Client: What surface of the target does this binder cover?

Consultant: The target is an acylphosphatase from Geodermatophilaceae. The covered patch consists mostly of glycine-rich loops, bordered by a histidine on a strand and by an arginine and a tryptophan on a helix. All structures and binding outcomes here are computed, not measured.

Client: Here is the target sequence: MSTRRAVALVSGHVQGVGYRWFVQQQAAAGGLAGSARNLPDGRVEVVLEGPADAVAAVLADLGGAGAPGGVRDVQVRDEPARGSTGFTTE

And here is the starting minibinder, 72 residues long: SINEDDLEIDDEEFGRFQAIADRIIKENVGKSDETVFKLIIKELRKNGIRLSKRVKEYLRRHIKREKKRLRQ

The two are predicted to dock like this:
Amino acid sequence: MSTRRAVALVSGHVQGVGYRWFVQQQAAAGGLAGSARNLPDGRVEVVLEGPADAVAAVLADLGGAGAPGGVRDVQVRDEPARGSTGFTTE
Amino acid sequence: SINEDDLEIDDEEFGRFQAIADRIIKENVGKSDETVFKLIIKELRKNGIRLSKRVKEYLRRHIKREKKRLRQ
Repeated sequence: MSTRRAVALVSGHVQGVGYRWFVQQQAAAGGLAGSARNLPDGRVEVVLEGPADAVAAVLADLGGAGAPGGVRDVQVRDEPARGSTGFTTE
Repeated sequence: SINEDDLEIDDEEFGRFQAIADRIIKENVGKSDETVFKLIIKELRKNGIRLSKRVKEYLRRHIKREKKRLRQ
């Protein structure tokens, strides 16, 4: 029973193309909490928190063939779990 | 001319597009991907939804993925 919190910074043509909606659907399917937020520099910040295997699966999907837009890069860091609930887009 | 490559779609409209697309894919899983794509574009036009070239490219990939999922 391991809880993971990951923060992914997604680069590419990822704003205005449904990318945050896509992440929200993946997170919901995995039972994950977190957020997807458009950053002023054109990237999307994705926070995922929950069971470690579900976090890993969604992280793998962030740049995958099912994602809208054109993902160039996904940089991931881990953070201490915060007990987040729910998933929001910004 | 109008450049559809600059057209943006917000999350709410993307969700509406996705719901329409998924319904049409499910109803037409036995037809070719190109036929399904054209049916979806026709229905989106009736609903006032326009897709950029980039989102159309996503739709083509999504049709393939969703049909595969439905055949499992």

How do they meet?

Consultant: An early binder loop runs along target Gly16 and Val17. The binder's first helix covers target Arg20 and Trp21, while its third helix faces target His13 and the loop from Ala65 to Gly69. This design begins as the current lead, the best so far, to which each candidate's changes are applied.

Client: What does Gly15Asp + Arg54Pro do?

Consultant: It underperforms badly in silico, with no reliable placement on the target. In the lead, Gly15 in the first helix only grazes target Trp21, while Arg54 in the third hydrogen-bonds to target His13 and rests against Gly69. Proline cannot make that bond and may distort the helix, though the aspartate could also contribute.

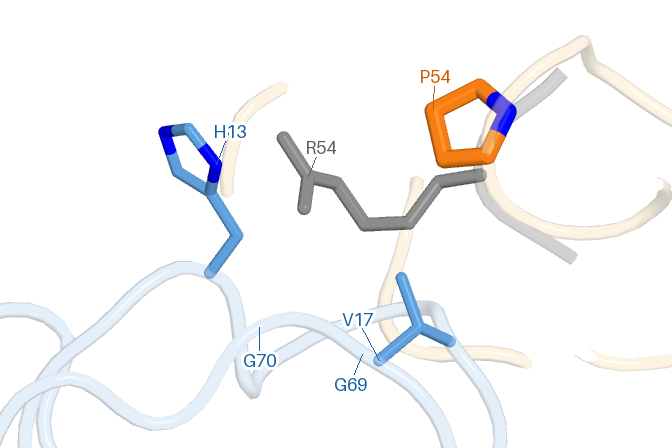
Arg54Pro overlaid on the lead's pose, with the old side chain gray, the new one orange, and target His13, Val17, Gly69 and Gly70 blue. These views use one predicted model apiece and draw its polar contacts as dashes; some don't hold up in repeat predictions, and the text doesn't count them.

Client: How does Tyr58Phe fare?

Consultant: It is predicted to weaken binding greatly. Tyr58, in the third helix, lies against target Ala67 and Pro68. Phenylalanine keeps the ring and drops only the hydroxyl, yet the complex becomes uncertain. The contacts do not explain so large a loss.

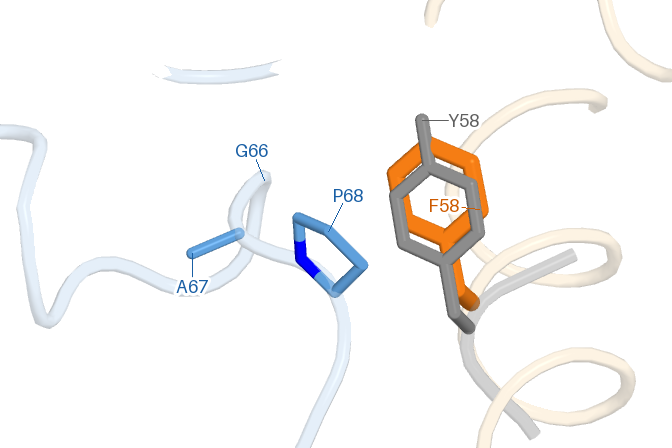
Tyr58Phe beside target Gly66, Ala67 and Pro68.

Client: And Arg65Pro?

Consultant: The predicted effect is strongly negative. Arg65 leans on target Gly66 from the third helix, and with proline no convincing arrangement emerges. Proline lacks both arginine's reach and the backbone hydrogen a helix uses, and either could matter.

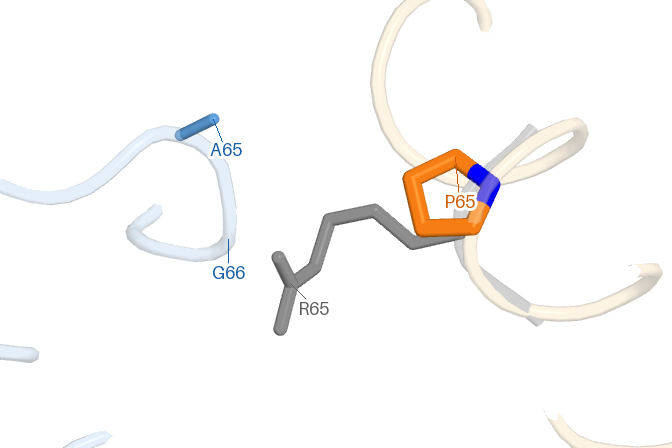
Arg65Pro overlaid on the lead's pose, near target Ala65 and Gly66.

Client: What about Glu8Asp?

Consultant: This candidate underperforms by a wide margin in silico. Glu8, in the binder's early loop, touches target Gly16. Aspartate keeps the charge but is one carbon shorter, so it might fall short, although the modelled complex is too uncertain to tell.

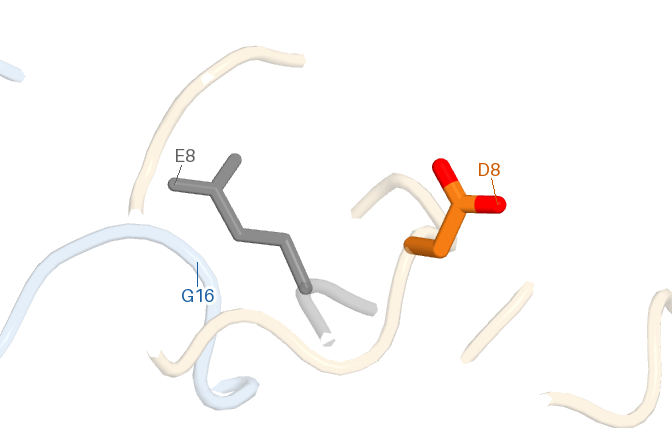
Glu8Asp beside target Gly16.

Client: What happens with Phe14Ser + Gly15Met + Arg54Leu?

Consultant: Binding is predicted to weaken sharply, and the binder finds no clear position. Phe14, in the first helix, sits among target Val17, Gly18, Trp21 and Pro68, bridging both loops and the helix. A small polar serine would probably leave that hydrophobic spot empty. However, methionine also adds bulk near target Trp21 and leucine gives up the hydrogen bond to His13, so the cause is not isolated.

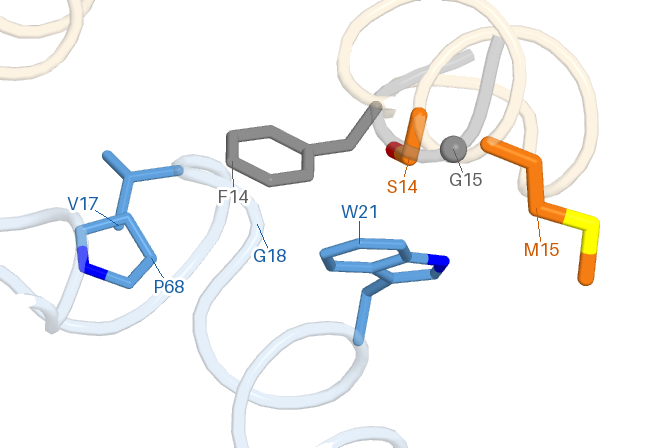
Phe14Ser + Gly15Met overlaid on the lead's pose, with target Val17, Gly18, Trp21 and Pro68.

Client: How about Glu8His + Arg65Leu?

Consultant: The pair has a large negative predicted effect. The original residues meet target Gly16 and Gly66, respectively, and no dependable contacts can be read for their replacements. Long, flexible side chains may lie along exposed glycine backbone more easily than a ring or a branched chain.

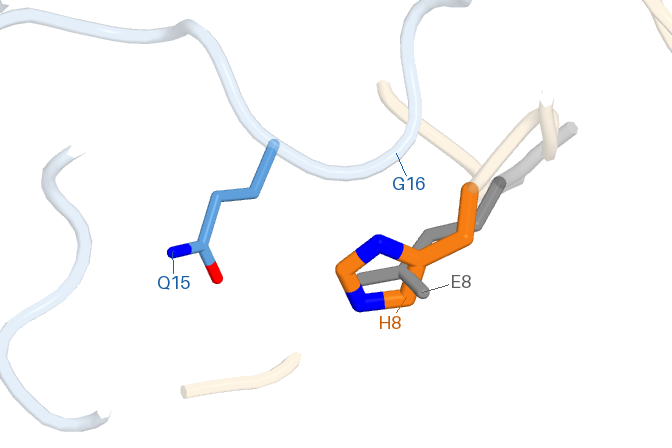
Glu8His near target Gln15 and Gly16.

Client: What comes of Asp11Leu + Phe14Val + Arg65Met?

Consultant: It heavily underperforms the current lead in silico, leaving the binding geometry unresolved. Asp11, in the first helix, forms a salt bridge with target Arg20 and touches Trp21, and leucine cannot pair with that charge. Valine offers much less surface than Phe14, and methionine removes a charge near target Gly66. Any of these could contribute.

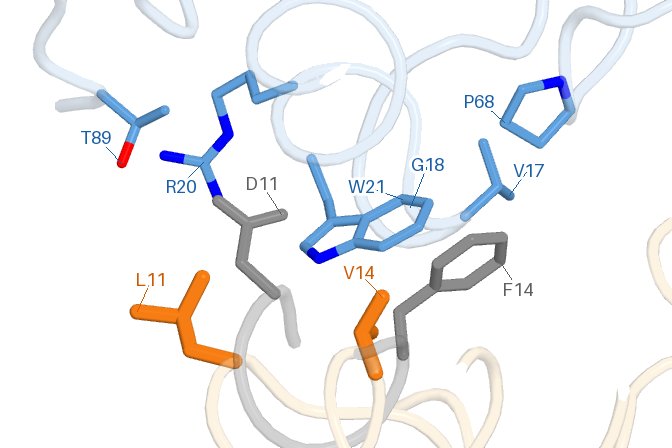
Asp11Leu + Phe14Val overlaid on the lead's pose, with target Val17, Arg20, Trp21 and Pro68.

Client: And Glu8Gly + Arg61Ile + Arg65Ala?

Consultant: These are predicted to weaken binding severely, and yield no trustworthy complex. Arg61, in the third helix, hydrogen-bonds to the backbone of target Ala65 and Ala67. Arginine suits a loop whose small residues leave carbonyl oxygens accessible, whereas isoleucine's side chain cannot donate hydrogen bonds. The other changes cut back side chains that touch target Gly16 and Gly66.

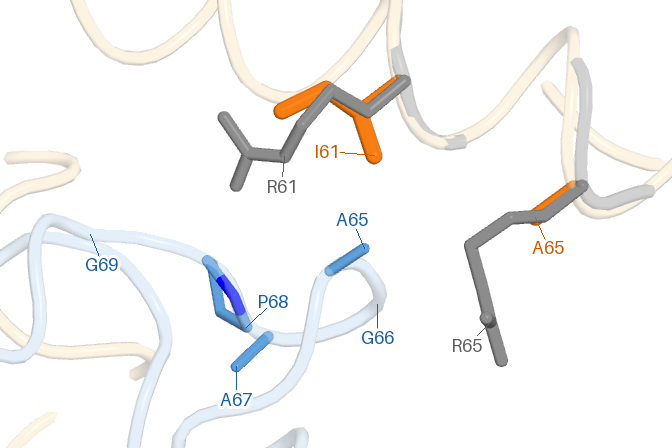
Arg61Ile + Arg65Ala overlaid on the lead's pose, along target Ala65 to Gly69.

Client: Where does Ile9Tyr + Arg61Trp land?

Consultant: It underperforms drastically in silico, without a well-defined fit. Ile9, in the early loop, makes a backbone-to-backbone hydrogen bond with target Gly16 and nestles against Val17. Tyrosine may be too bulky there, and tryptophan is unlikely to reproduce Arg61's hydrogen bonding to the target backbone.

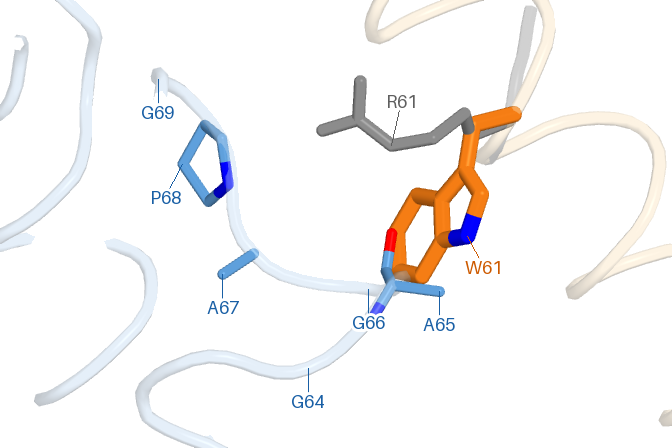
Arg61Trp overlaid on the lead's pose, along target Gly64 to Gly69.

Client: What is the result of Phe14Leu + Arg54Tyr + Tyr58Ile?

Consultant: The predicted effect is very negative, and the binder's placement is doubtful. Phe14 and Tyr58 both meet target Pro68, and aromatic faces generally pair well with proline rings. Aliphatic replacements may lose that fit, although exchanging arginine for tyrosine beside target His13 clouds the picture.

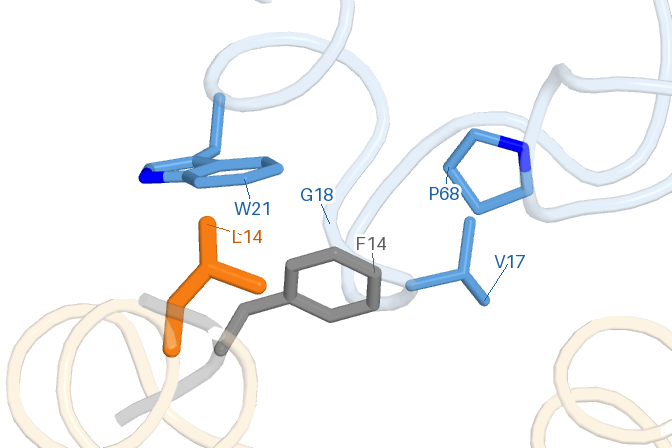
Phe14Leu overlaid on the lead's pose, with target Val17, Gly18, Trp21 and Pro68.

Client: What about Gln18Met + Tyr58Phe?

Consultant: It outperforms the starting design in silico and becomes the current lead, with both changes carried forward. Met18, in the first helix, lies against target Trp21 as glutamine does, and Phe58 keeps tyrosine's contacts with target Ala67 and Pro68. Binder Asp11 also gains a hydrogen bond to the backbone of target Trp21.

Since Tyr58Phe alone does so poorly, Met18 makes the difference between those two candidates, plausibly because its nonpolar, sulfur-containing chain suits an indole ring better than an amide does. Whether Phe58 helps or is merely tolerated alongside it remains open.

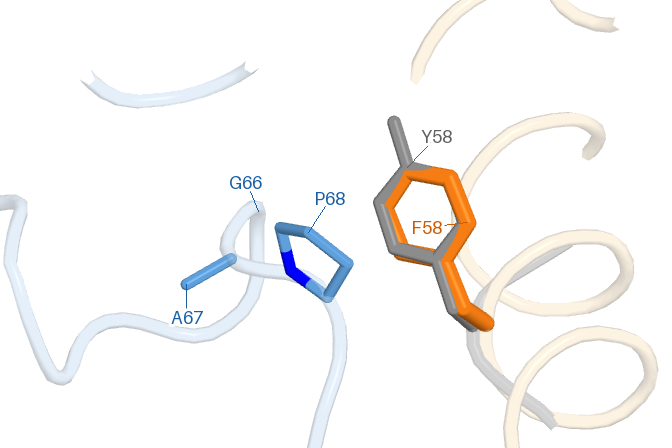
Tyr58Phe with target Gly66, Ala67 and Pro68.

Client: How does Phe14Glu + Arg54Lys + Phe58Leu compare?

Consultant: It is predicted to weaken binding substantially, with no credible docking. Glutamate would put a charge in Phe14's hydrophobic seat, where shedding water is probably costly. Lysine may also miss the bond to target His13, and leucine removes the ring beside target Pro68.

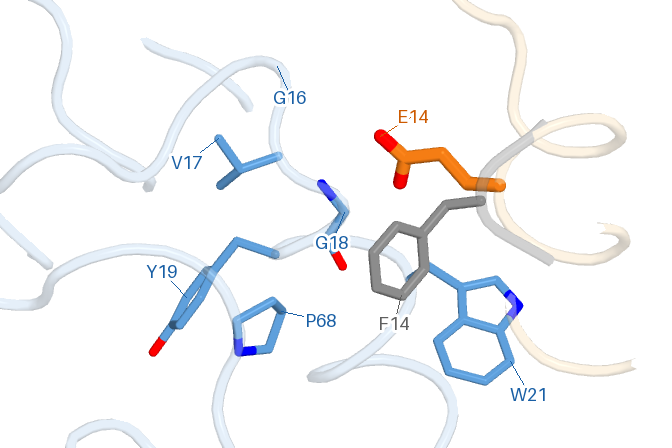
Phe14Glu overlaid on the lead's pose, near target Val17, Gly18, Trp21 and Pro68.

Client: And Phe14Arg + Arg54Glu?

Consultant: The predicted effect is steeply negative, and the new contacts cannot be trusted. A positive charge seems no more suitable than a negative one between target Val17, Trp21 and Pro68, though the charge reversal beside target His13 may share responsibility.

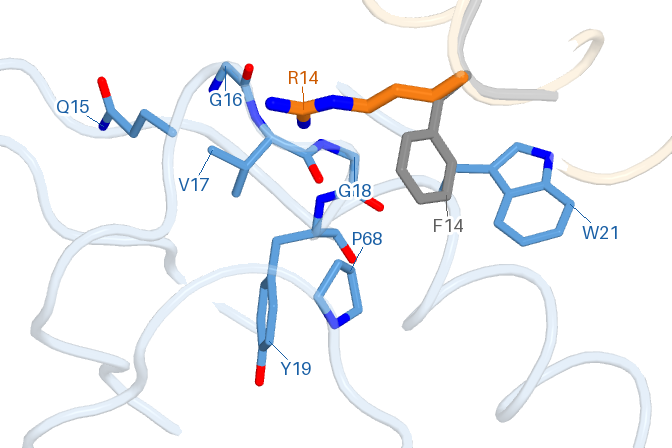
Phe14Arg overlaid on the lead's pose, near target Val17, Gly18, Trp21 and Pro68.

Client: What does Ile9Met + Ala19Glu + Arg54Ile do?

Consultant: It is predicted to strengthen binding, so all three changes enter the current lead. Met9 retains the backbone bond to target Gly16 but loses the contact with Val17. Position 19, in the first helix, has no lasting target contact as either alanine or glutamate. Ile54 gives up the hydrogen bond to target His13 while still resting against His13 and Gly69.

That bond is evidently dispensable here, and a compact hydrophobic side chain may fit the spot well. Still, no contact is gained, and the credit cannot be assigned to any single change.

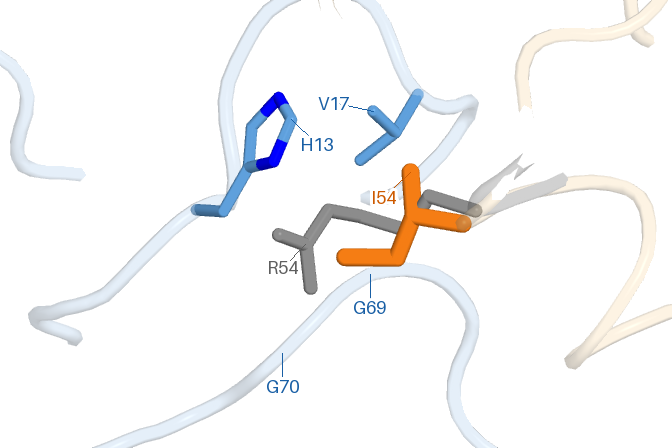
Arg54Ile with target His13, Val17, Gly69 and Gly70.

Client: What happens with Met9Ile?

Consultant: The predicted effect is positive, and this reversal becomes the current lead. Isoleucine keeps the backbone bond to target Gly16 and recovers the contact with Val17, suggesting that its branched shape fits valine better than methionine's flexible chain does. It also implies that the previous gain comes from Ala19Glu, Arg54Ile or both, despite Met9.

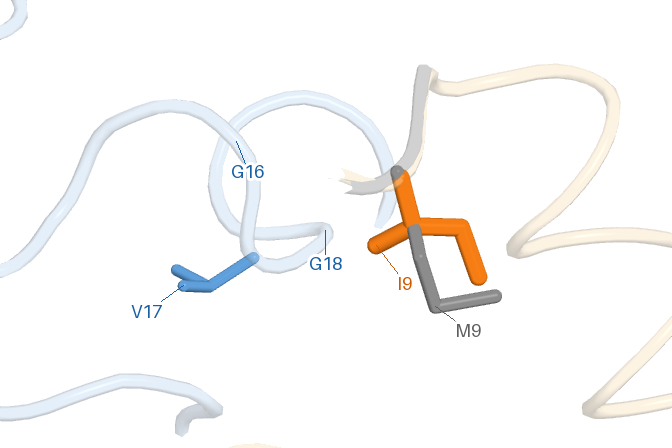
Met9Ile beside target Gly16, Val17 and Gly18.

Client: How about Leu7Lys + Ile54Arg + Phe58Leu?

Consultant: It underperforms severely in silico, with no settled position on the target. Leu7, in the early loop, only brushes target Gly16, and lysine adds a charge there. Arginine replaces the compact side chain against target His13 and Gly69, and leucine removes the ring against Ala67 and Pro68. Earlier leads accommodate Arg54, so suspicion falls more on the other changes or on the combination.

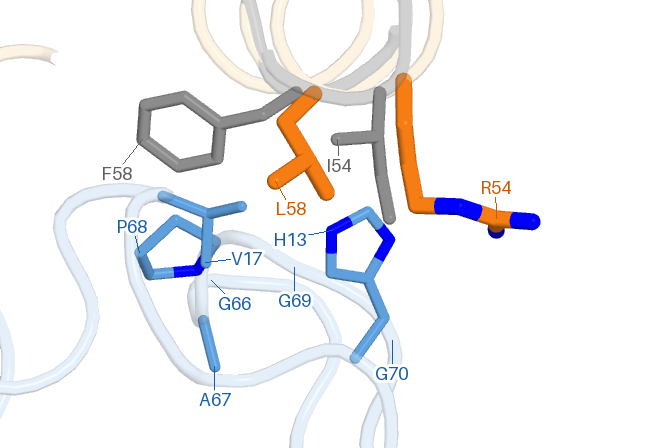
Ile54Arg + Phe58Leu overlaid on the lead's pose, with target His13, Val17 and Gly66 to Gly70.

Client: And Arg50Tyr?

Consultant: Predicted binding is essentially unchanged, so the current lead keeps Arg50. This position lies in a binder loop, where neither side chain consistently reaches the target, which probably explains the neutral result.

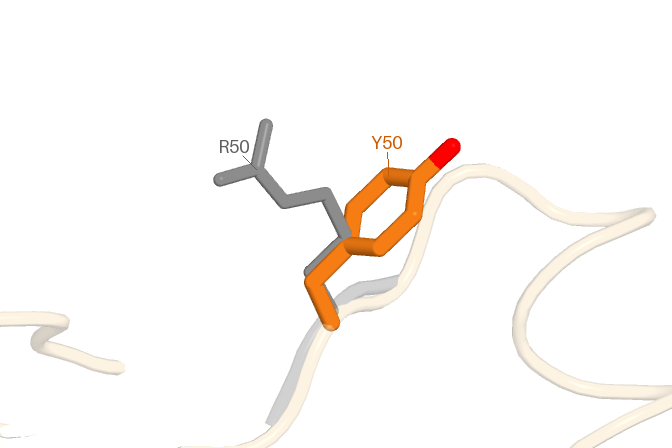
Arg50Tyr, with no target residue near enough to be drawn.

Client: Which design is best overall?

Consultant: The one carrying Gln18Met + Ala19Glu + Arg54Ile + Tyr58Phe. It far outperforms the starting design in silico, and its interface is modelled with confidence.

Its sequence is: SINEDDLEIDDEEFGRFMEIADRIIKENVGKSDETVFKLIIKELRKNGIRLSKIVKEFLRRHIKREKKRLRQ

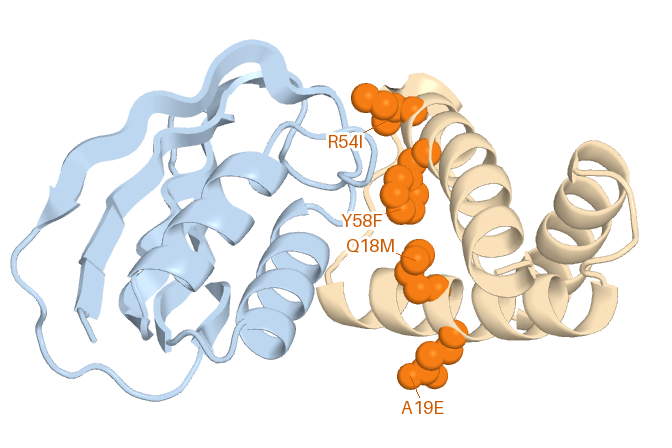
The whole final complex, with the target pale blue, the binder pale orange, and side chains that differ from the start as orange spheres.

Client: So what does this target want from a binder?

Consultant: The predictions favor a hydrophobic center with polar anchors around it. On the binder, that means Phe14 among target Val17, Gly18, Trp21 and Pro68, and an aromatic ring at 58 against target Ala67 and Pro68, with phenylalanine there favored only alongside Met18, which covers target Trp21. Branched Ile9 and Val55 meet target Val17, and Ile54 fits beside target His13 and Gly69.

For anchors, the best design keeps Ile9's backbone bond to target Gly16, Asp11's salt bridge with target Arg20, and Arg61's bonds to the backbone of target Ala65 and Ala67. The long side chains of Glu8 and Arg65 reach target Gly16 and Gly66.

The predictions argue against proline in the third helix, shortening Glu8, aliphatic residues at 58, and small, aliphatic or charged replacements for Phe14. The evidence for binder positions 11, 14, 54 and 61, and for losing the ring at 58, comes from combined changes, so those preferences are less certain.